# Editing a nanobody against an ABM domain-containing protein

Target, an ABM domain-containing protein: MFVRTTYATGDPAKLDQAVQALTGEGREQLTKEPGYRGAGLFVDREVGKLLTGTWWQDEEALRASADRMGELRARVLSGFAATMTVDNWEAAVVSRPESVGEDARFRLTRLEFAPTDADALVDAFENGVLPKLRTMRGFLGGTLFLDRTAGRGTVGAVYADRDSLAASRGPVAGVRGEAASKARATVRSVEEFEVVMIDARPPS

Starting nanobody (numbered sequentially, not by an antibody scheme): QVQLQESGGGLVQAGGSLRLSCAVSGITSPIRFAYWYRQAPGKQRELVAIIASKGSAGYADSAKGRFTISRDNTKNTVYLQMDNLKPEDTAVYYCNANIDFWPYWGQGTQVTVSS

Modelled complex:
């Protein structure tokens, strides 16, 4: 399972138009792509931040979609985005959220690590972090994405609502610090978003 | 095709014990995570326990100290040992397994704890 993310910042006043295009024409085109498995759309409407994720069955499907998705991205986001970063990831650990409601929230944590520590990071997240997070009130699901060559990673976590996200900040900071120390990883950023959409396609 | 079959539910007196089993079949990839959930009549489904690939476990507050989740990877089976059962543990218990990045559900097994 492979993922492409797009992280964009821009004028908050233009964000809703980009969201409407992504959830309309963007989603229609995306769901026709061979090997498509799902998508997520996350926003910070106050700052003007937008994060998308698209899921692909394998690395070939990820690469094969790159030009068409790049053209779509340019068309849909050019009016909003002052900055844009596109990254490709391996999905190393996935706990898909169930029953994501209108008030759902998302936390993104960016990590750096020595490439030789990638397996230790996977183990620390899968067998340490995720069992602890799953028992927190309102936690719905989470992911670990890796770029093993560059030694970069992201943790995504979905919460049921604003209050659950807020209540988790303290306890999760402790869990995050312990896990990062054990895996010799560095936390580079922590950001929070509203969830606009999470789609998933079952395996065939 | 992936199938999850729960068993081991039934009627038990308060203070008693039950062991639930969840047999997973039709898989070509290993179980990454497994969960037990429960749903009492008129309530939302709630997490009871999670077990990761190497046996690390997490528990809801209502289950800590009384329930133990375990797994046998050679049998592709997940267990929930429930001790010191209380009437408030009465629910349908559901197995969930994450396989090849997808959550699969069993049909559930009824647990009824009489006072």
């Amino acid at each position: 399972m492979f993922v492409r993310t797009t992280y964009a910042t821009g004028d908050p006043a233009k964000l809703d138009q980009a969201v409407q295009a992504l959830t309309g024409e963007g989603r229609e085109q995306l769901t026709k792509e061979p090997g498509y498995r799902g998508a997520g759309l996350f926003v910070d409407r106050e700052v003007g931040k937008l994060l998308t994720g698209t899921w692909w069955q394998d690395e070939e499907a990820l690469r094969a979609s790159a030009d068409r998705m790049g053209e779509l991205r340019a068309r849909v986001l050019s009016g909003f985005a002052a900055t844009m970063t596109v990254d490709n990831w391996e999905a190393a650990v996935v706990s898909r959220p169930e029953s994501v409601g209108e008030d759902a929230r998302f936390r993104l944590t960016r990590l750096e690590f020595a490439p030789t520590d990638a397996d230790a990071l996977v183990d620390a997240f899968e067998n340490g972090v995720l069992p602890k997070l799953r028992t927190m009130r309102g936690f719905l699901g989470g992911t670990l994405f890796l770029d093993r060559t560059a030694g970069r990673g992201t943790v995504g976590a979905v919460y049921a609502d604003r209050d659950s996200l807020a209540a988790s900040r303290g306890p999760v900071a402790g869990v995050r610090g312990e896990a990062a120390s054990k895996a010799r990883a560095t936390v580079r950023s922590v950001e929070e978003f509203e969830v606009v959409m999470i789609d998933a396609r079952p395996p065939s | 095709q992936v199938q999850l079959q729960e068993s081991g539910g039934g009627l038990v007196q308060a203070g008693g014990s039950l062991r639930l089993s969840c047999a997973v079949s039709g898989i070509t990839s290993p179980i990454r995570f497994a969960y037990w959930y429960r749903q009492a009549p008129g309530k939302q489904r709630e997490l009871v326990a999670i077990i990761a690939s190497k046996g690390s476990a997490g528990y809801a507050d209502s289950a800590k100290g009384r329930f133990t989740i375990s797994r046998d990877n050679t049998k592709n089976t997940v267990y929930l040992q429930m001790d010191n059962l209380k009437p408030e543990d009465t629910a349908v218990y559901y197995c969930n397994a994450n396989i090849d990045f997808w959550p699969y559900w069993g049909q559930g097994t009824q647990v009824t704890v009489s006072s």

All structures and binding effects here were predicted by computation, not measured.

## Round 1: A52G

The binder's A52, in CDR2, rested against N127 on a target helix. Following A52G, the binder was predicted to bind more weakly, and the starting design remained the baseline. Glycine formed a backbone hydrogen bond to N127, but this apparently did not repay the loss of the methyl group.

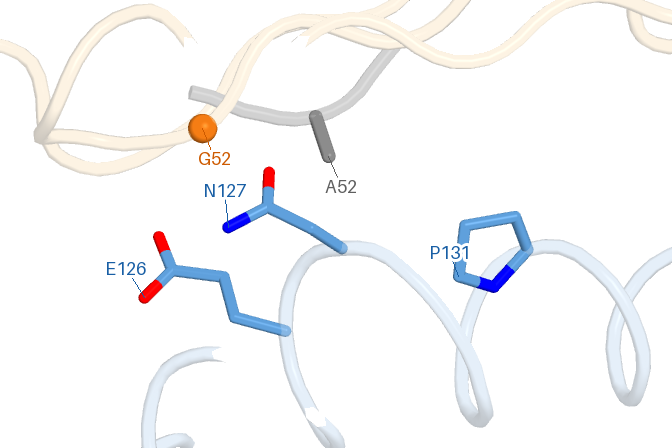
A52G near target E126, N127 and P131, with the old side chain gray, the new one orange and target residues blue. The close-ups each come from a single predicted structure, whose polar contacts are dashed; the text counts only contacts that most of the models share.

## Round 2: S56G

The binder's S56, in CDR2, touched target N127 and hydrogen-bonded to its backbone. S56G raised predicted affinity and joined the baseline. Glycine only grazed N127 and P131, while the binder's A52 gained contact with target E126. Removing the side chain may have let the loop settle against the helix.

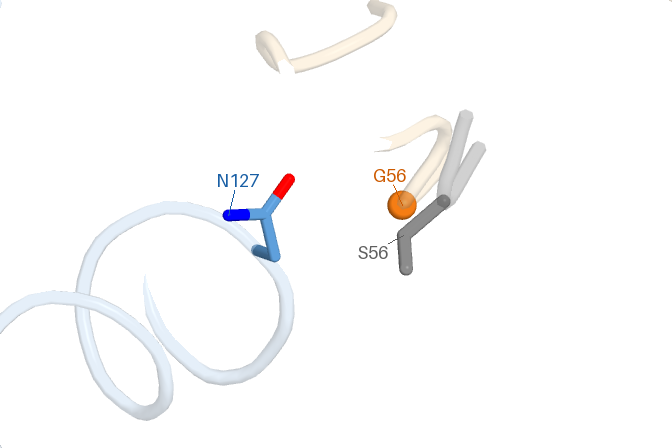
S56G beside target N127.

## Round 3: I50Q+G55Y

In CDR2, the binder's I50 lay against target P131 and R134, and G55 skimmed N127. For predicted binding, I50Q+G55Y was a large step backward, and it was dropped. No reliable complex emerged. Either a polar group at a nonpolar contact or a ring in a tight loop could have been responsible.

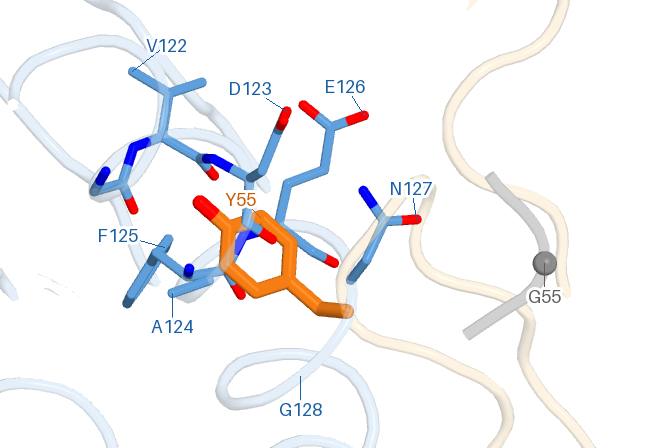
G55Y laid onto the earlier design's pose, beside target L121 through G128.

## Round 4: F33I+N98D

The binder's F33, in CDR1, contacted target V93, E126 and L130; its N98, in CDR3, hydrogen-bonded to the backbone of target V94. Following F33I+N98D, modelled binding was stronger, and both edits were kept. I33 retained only E126, and D98 lost the hydrogen bond. However, the binder's S53 and G56 gained backbone hydrogen bonds to target E126 and N127, respectively. Better seating of CDR2 may explain the gain, though neither edit could be credited alone.

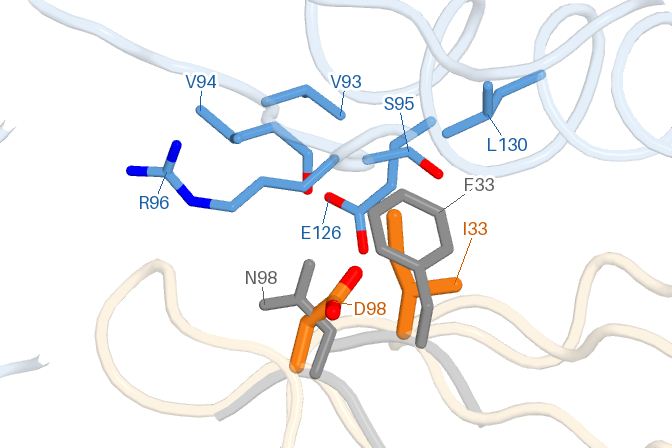
F33I+N98D among target V93, V94, S95, R96, E126 and L130.

## Round 5: R32K+Y59T

The binder's R32, in CDR1, formed a salt bridge with target E126 and a hydrogen bond to the backbone of A92. Its Y59, in CDR2, brushed target T135. R32K+Y59T increased predicted affinity and entered the baseline. K32 gave up A92 but kept the salt bridge and lay against E126, while T59 remained peripheral. Lysine may fit that glutamate better, but the edits were not separated.

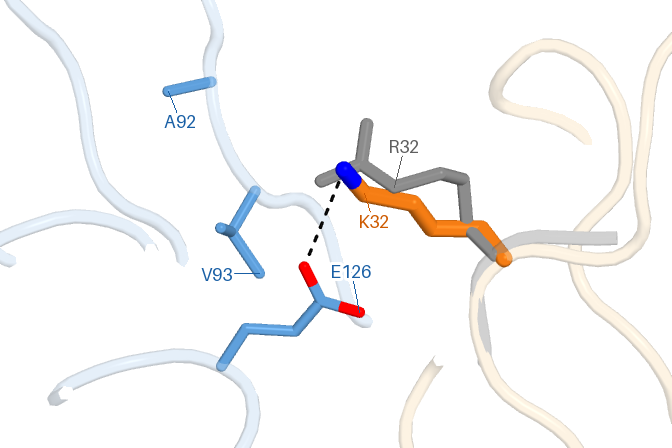
R32K near target A92, V93 and E126.

## Round 6: I50T

The binder's I50 leaned on target P131 and R134. In computed binding, I50T fell far behind the baseline and was discarded. Threonine reached the same residues, but the binder's L47 lost contact with target T135. A smaller, more polar side chain probably covered the proline ring and the arginine's hydrocarbon stem less well.

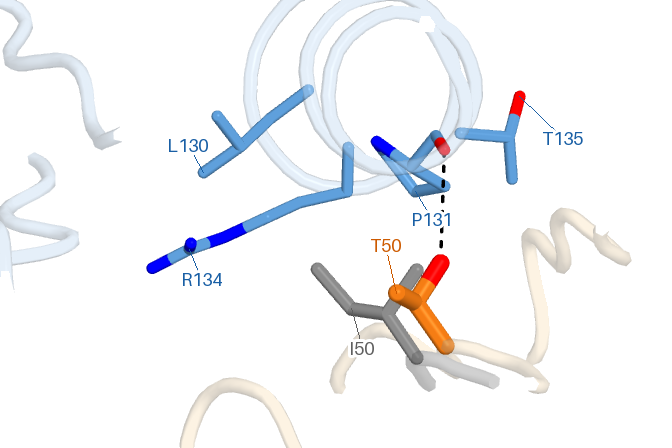
I50T facing target L130, P131, R134 and T135.

## Round 7: T59Y+W102Y

The binder's T59 hardly reached target T135, whereas W102, in CDR3, spread across target R96 and A200 through P203. Following T59Y+W102Y, predicted binding was much weaker, and the baseline stood. Y59 gained a backbone hydrogen bond to T135, but Y102 held only P202 and P203. The smaller ring was the likelier culprit, although the restored Y59 may have contributed.

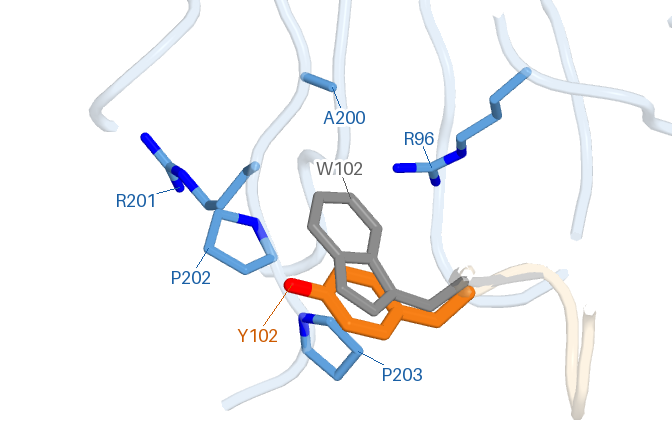
W102Y beside target R96 and A200 through P203.

## Round 8: D98A+P103Y

In CDR3, the binder's D98 lightly touched target V94 and S95, and P103 sat against R96. D98A+P103Y sharply lowered predicted affinity and was not kept. The binder could not be placed reliably. Losing either aspartate's polarity or proline's rigidity might have unsettled the loop.

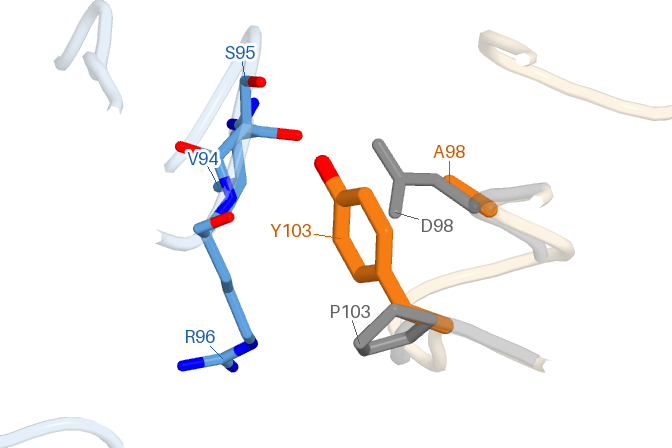
D98A+P103Y laid onto the earlier design's pose, near target V94, S95 and R96.

## Round 9: A52Y

The binder's A52 nestled against target E126 and N127. For modelled binding, A52Y was a major setback, leaving the baseline unchanged. No dependable pose was found. Together with round 1, this suggested a space that suited a methyl group but could not hold a ring.

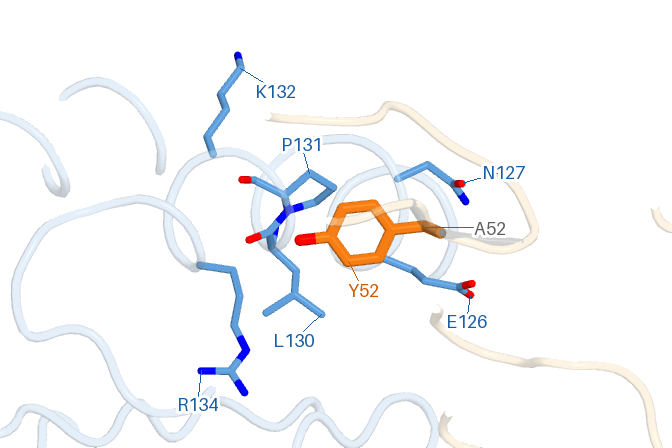
A52Y laid onto the earlier design's pose, among target E126, N127, L130, P131, K132 and R134.

## Round 10: G55Q

The binder's G55 made only glancing contact with target N127. Following G55Q, the binder was expected to bind far more weakly, and the edit was dropped. Its placement became uncertain. The loop may need backbone angles that glycine adopts most easily, which would also fit round 3.

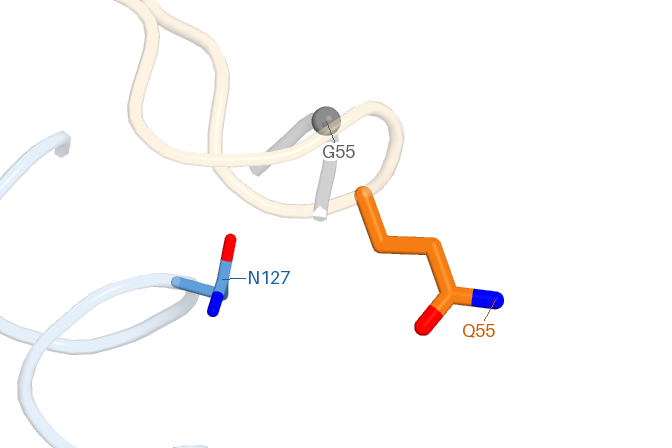
G55Q laid onto the earlier design's pose, beside target N127.

## Round 11: K32M+G58D

The binder's K32 paired with target E126, while G58, in CDR2, grazed P131 and T135. K32M+G58D cut predicted affinity steeply and was rejected. M32 made no lasting target contact, and the binder's S53 lost its backbone hydrogen bond to E126. D58 pressed against P131 and T135. The missing salt bridge, crowding by aspartate, or both could explain the loss.

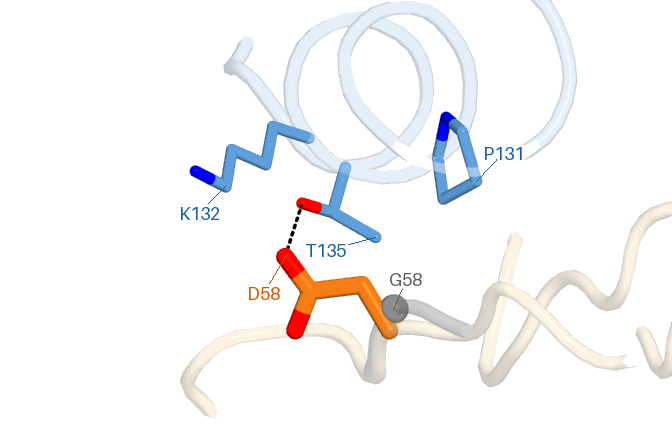
G58D near target P131, K132 and T135.

## Round 12: G56T

The binder's G56 hydrogen-bonded through its backbone to target N127. In predicted binding, G56T was far below the baseline and was set aside. No trustworthy complex resulted. Glycine had also outperformed serine, so a side chain here probably obstructs close approach to the helix, especially a branched one.

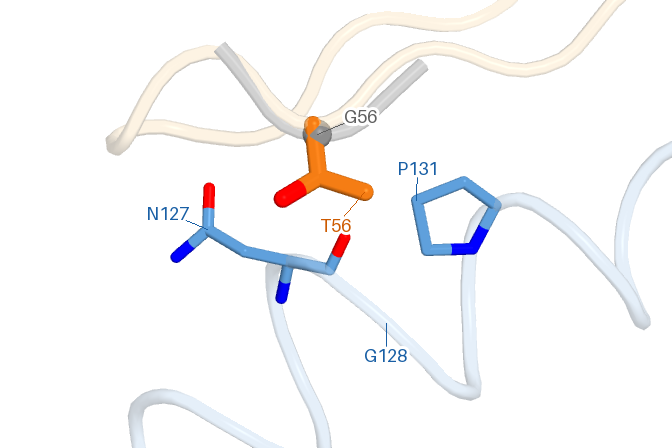
G56T laid onto the earlier design's pose, near target N127, G128 and P131.

## Round 13: I50V+S53Q

The binder's I50 covered target P131 and R134, and S53, in CDR2, hydrogen-bonded to E126 through both side chain and backbone. Following I50V+S53Q, computed binding was much weaker, and neither edit was kept. V50 retained its partners, but Q53 merely brushed N127. The binder's K32 and I33 also lost their close fit against E126. Disruption around that glutamate was a plausible cause, though the shorter valine may have mattered too.

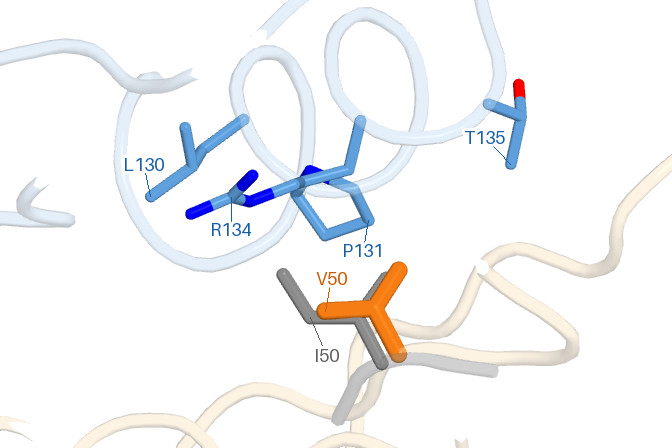
I50V facing target L130, P131, R134 and T135.

## Round 14: S53T

The binder's S53 was hydrogen-bonded to target E126. S53T lowered predicted affinity, so serine stayed. Threonine preserved the hydrogen bonds and added close contact with E126, but the binder's K32 lost its salt bridge there. The extra methyl group may have crowded a glutamate that both residues needed to reach.

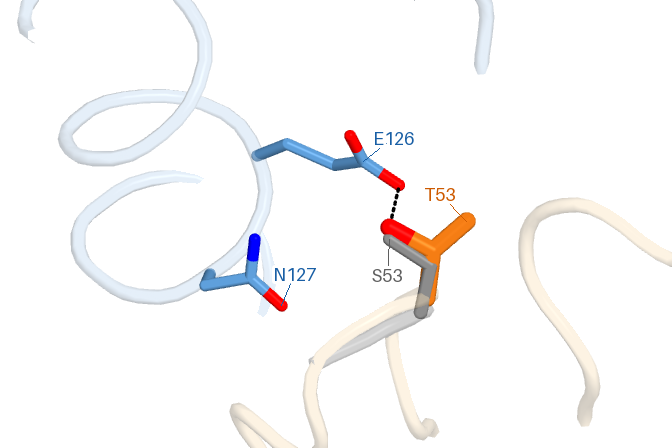
S53T beside target E126 and N127.

## Round 15: D98L

The binder's D98 sat at the edge of contact with target V94 and S95, on a strand. For predicted binding, D98L was a large step backward and was not adopted. The model found no convincing placement. The sparse contacts did not explain this, but a preference for a small polar residue would fit the asparagine, aspartate, alanine and leucine variants.

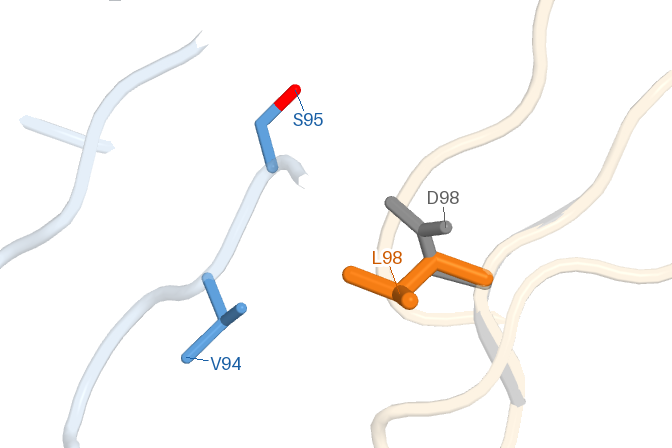
D98L laid onto the earlier design's pose, near target V94 and S95.

## Round 16: I50Y+G55H

The binder's I50 met target P131 and R134, while G55 lay just within reach of N127. Following I50Y+G55H, modelled binding was far weaker, and the baseline held. The pose was unresolved. Replacing G55 had been costly by itself in round 10, so tyrosine's share of the loss was unclear.

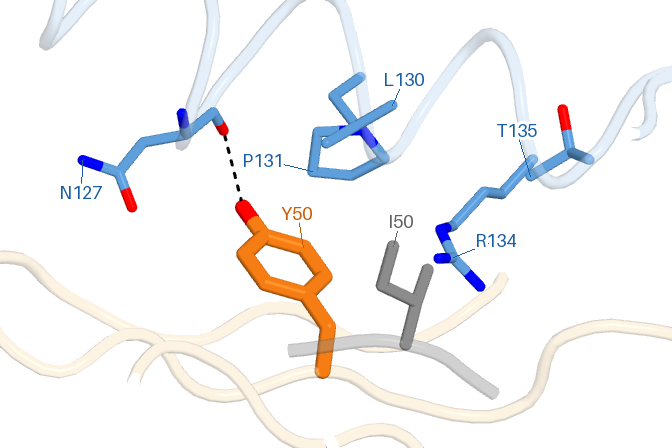
I50Y among target N127, L130, P131, R134 and T135.

## Round 17: A52H+G56F

The binder's A52 touched target E126 and N127, and the backbone of G56 bonded to N127. A52H+G56F greatly reduced predicted affinity and was discarded. No credible arrangement emerged. Both positions had resisted enlargement individually, so the rings probably crowded the helix.

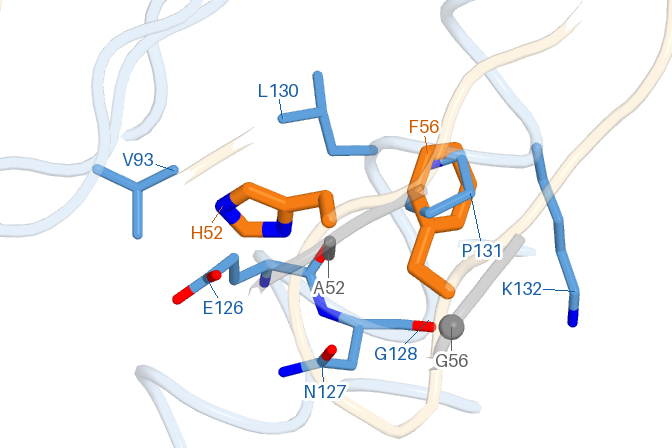
A52H+G56F laid onto the earlier design's pose, among target V93, E126, N127, G128, L130, P131 and K132.

## The final design

The best design was the baseline from round 5, carrying R32K+F33I+S56G+Y59T+N98D. It was predicted to bind far more strongly than the start, with a confidently modelled interface.

Final sequence: QVQLQESGGGLVQAGGSLRLSCAVSGITSPIKIAYWYRQAPGKQRELVAIIASKGGAGTADSAKGRFTISRDNTKNTVYLQMDNLKPEDTAVYYCNADIDFWPYWGQGTQVTVSS

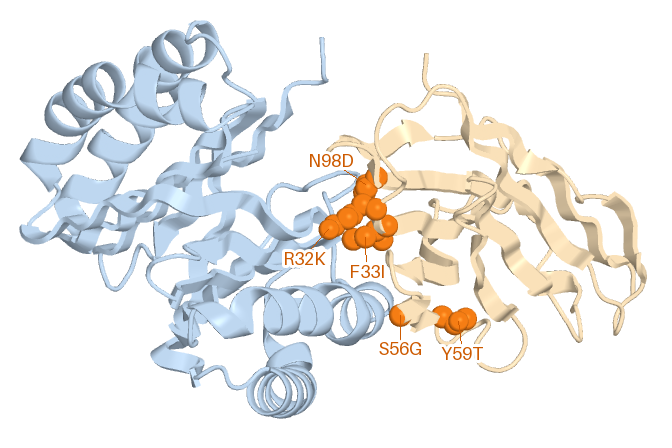
The final complex, with the target pale blue, the binder pale orange and side chains that differ from the start as orange spheres.

## What this target wants

The predictions favor a close fit to the target helix running from E126 to T135. Target E126 was best served by the binder's positively charged K32 and small, hydrogen-bonding S53, with I33 alongside. Near target N127, the binder did best with alanine at 52 and glycine at 55 and 56. Target P131 and R134 suited the binder's nonpolar I50.

Beyond the helix, the predictions favor the binder's broad W102 ring across target R96 and A200 through P203, with P103 beside it and a small polar residue at 98, although W102 and P103 were changed only in pairs with other edits. The binder's Y35, Y37, R45, L47, F101 and W105 also supported the modelled interface but were never varied.

The predictions argue against bulk at binder positions 52, 55 and 56, polarity at 50, leucine at 98, and edits that disturb the salt bridge to target E126.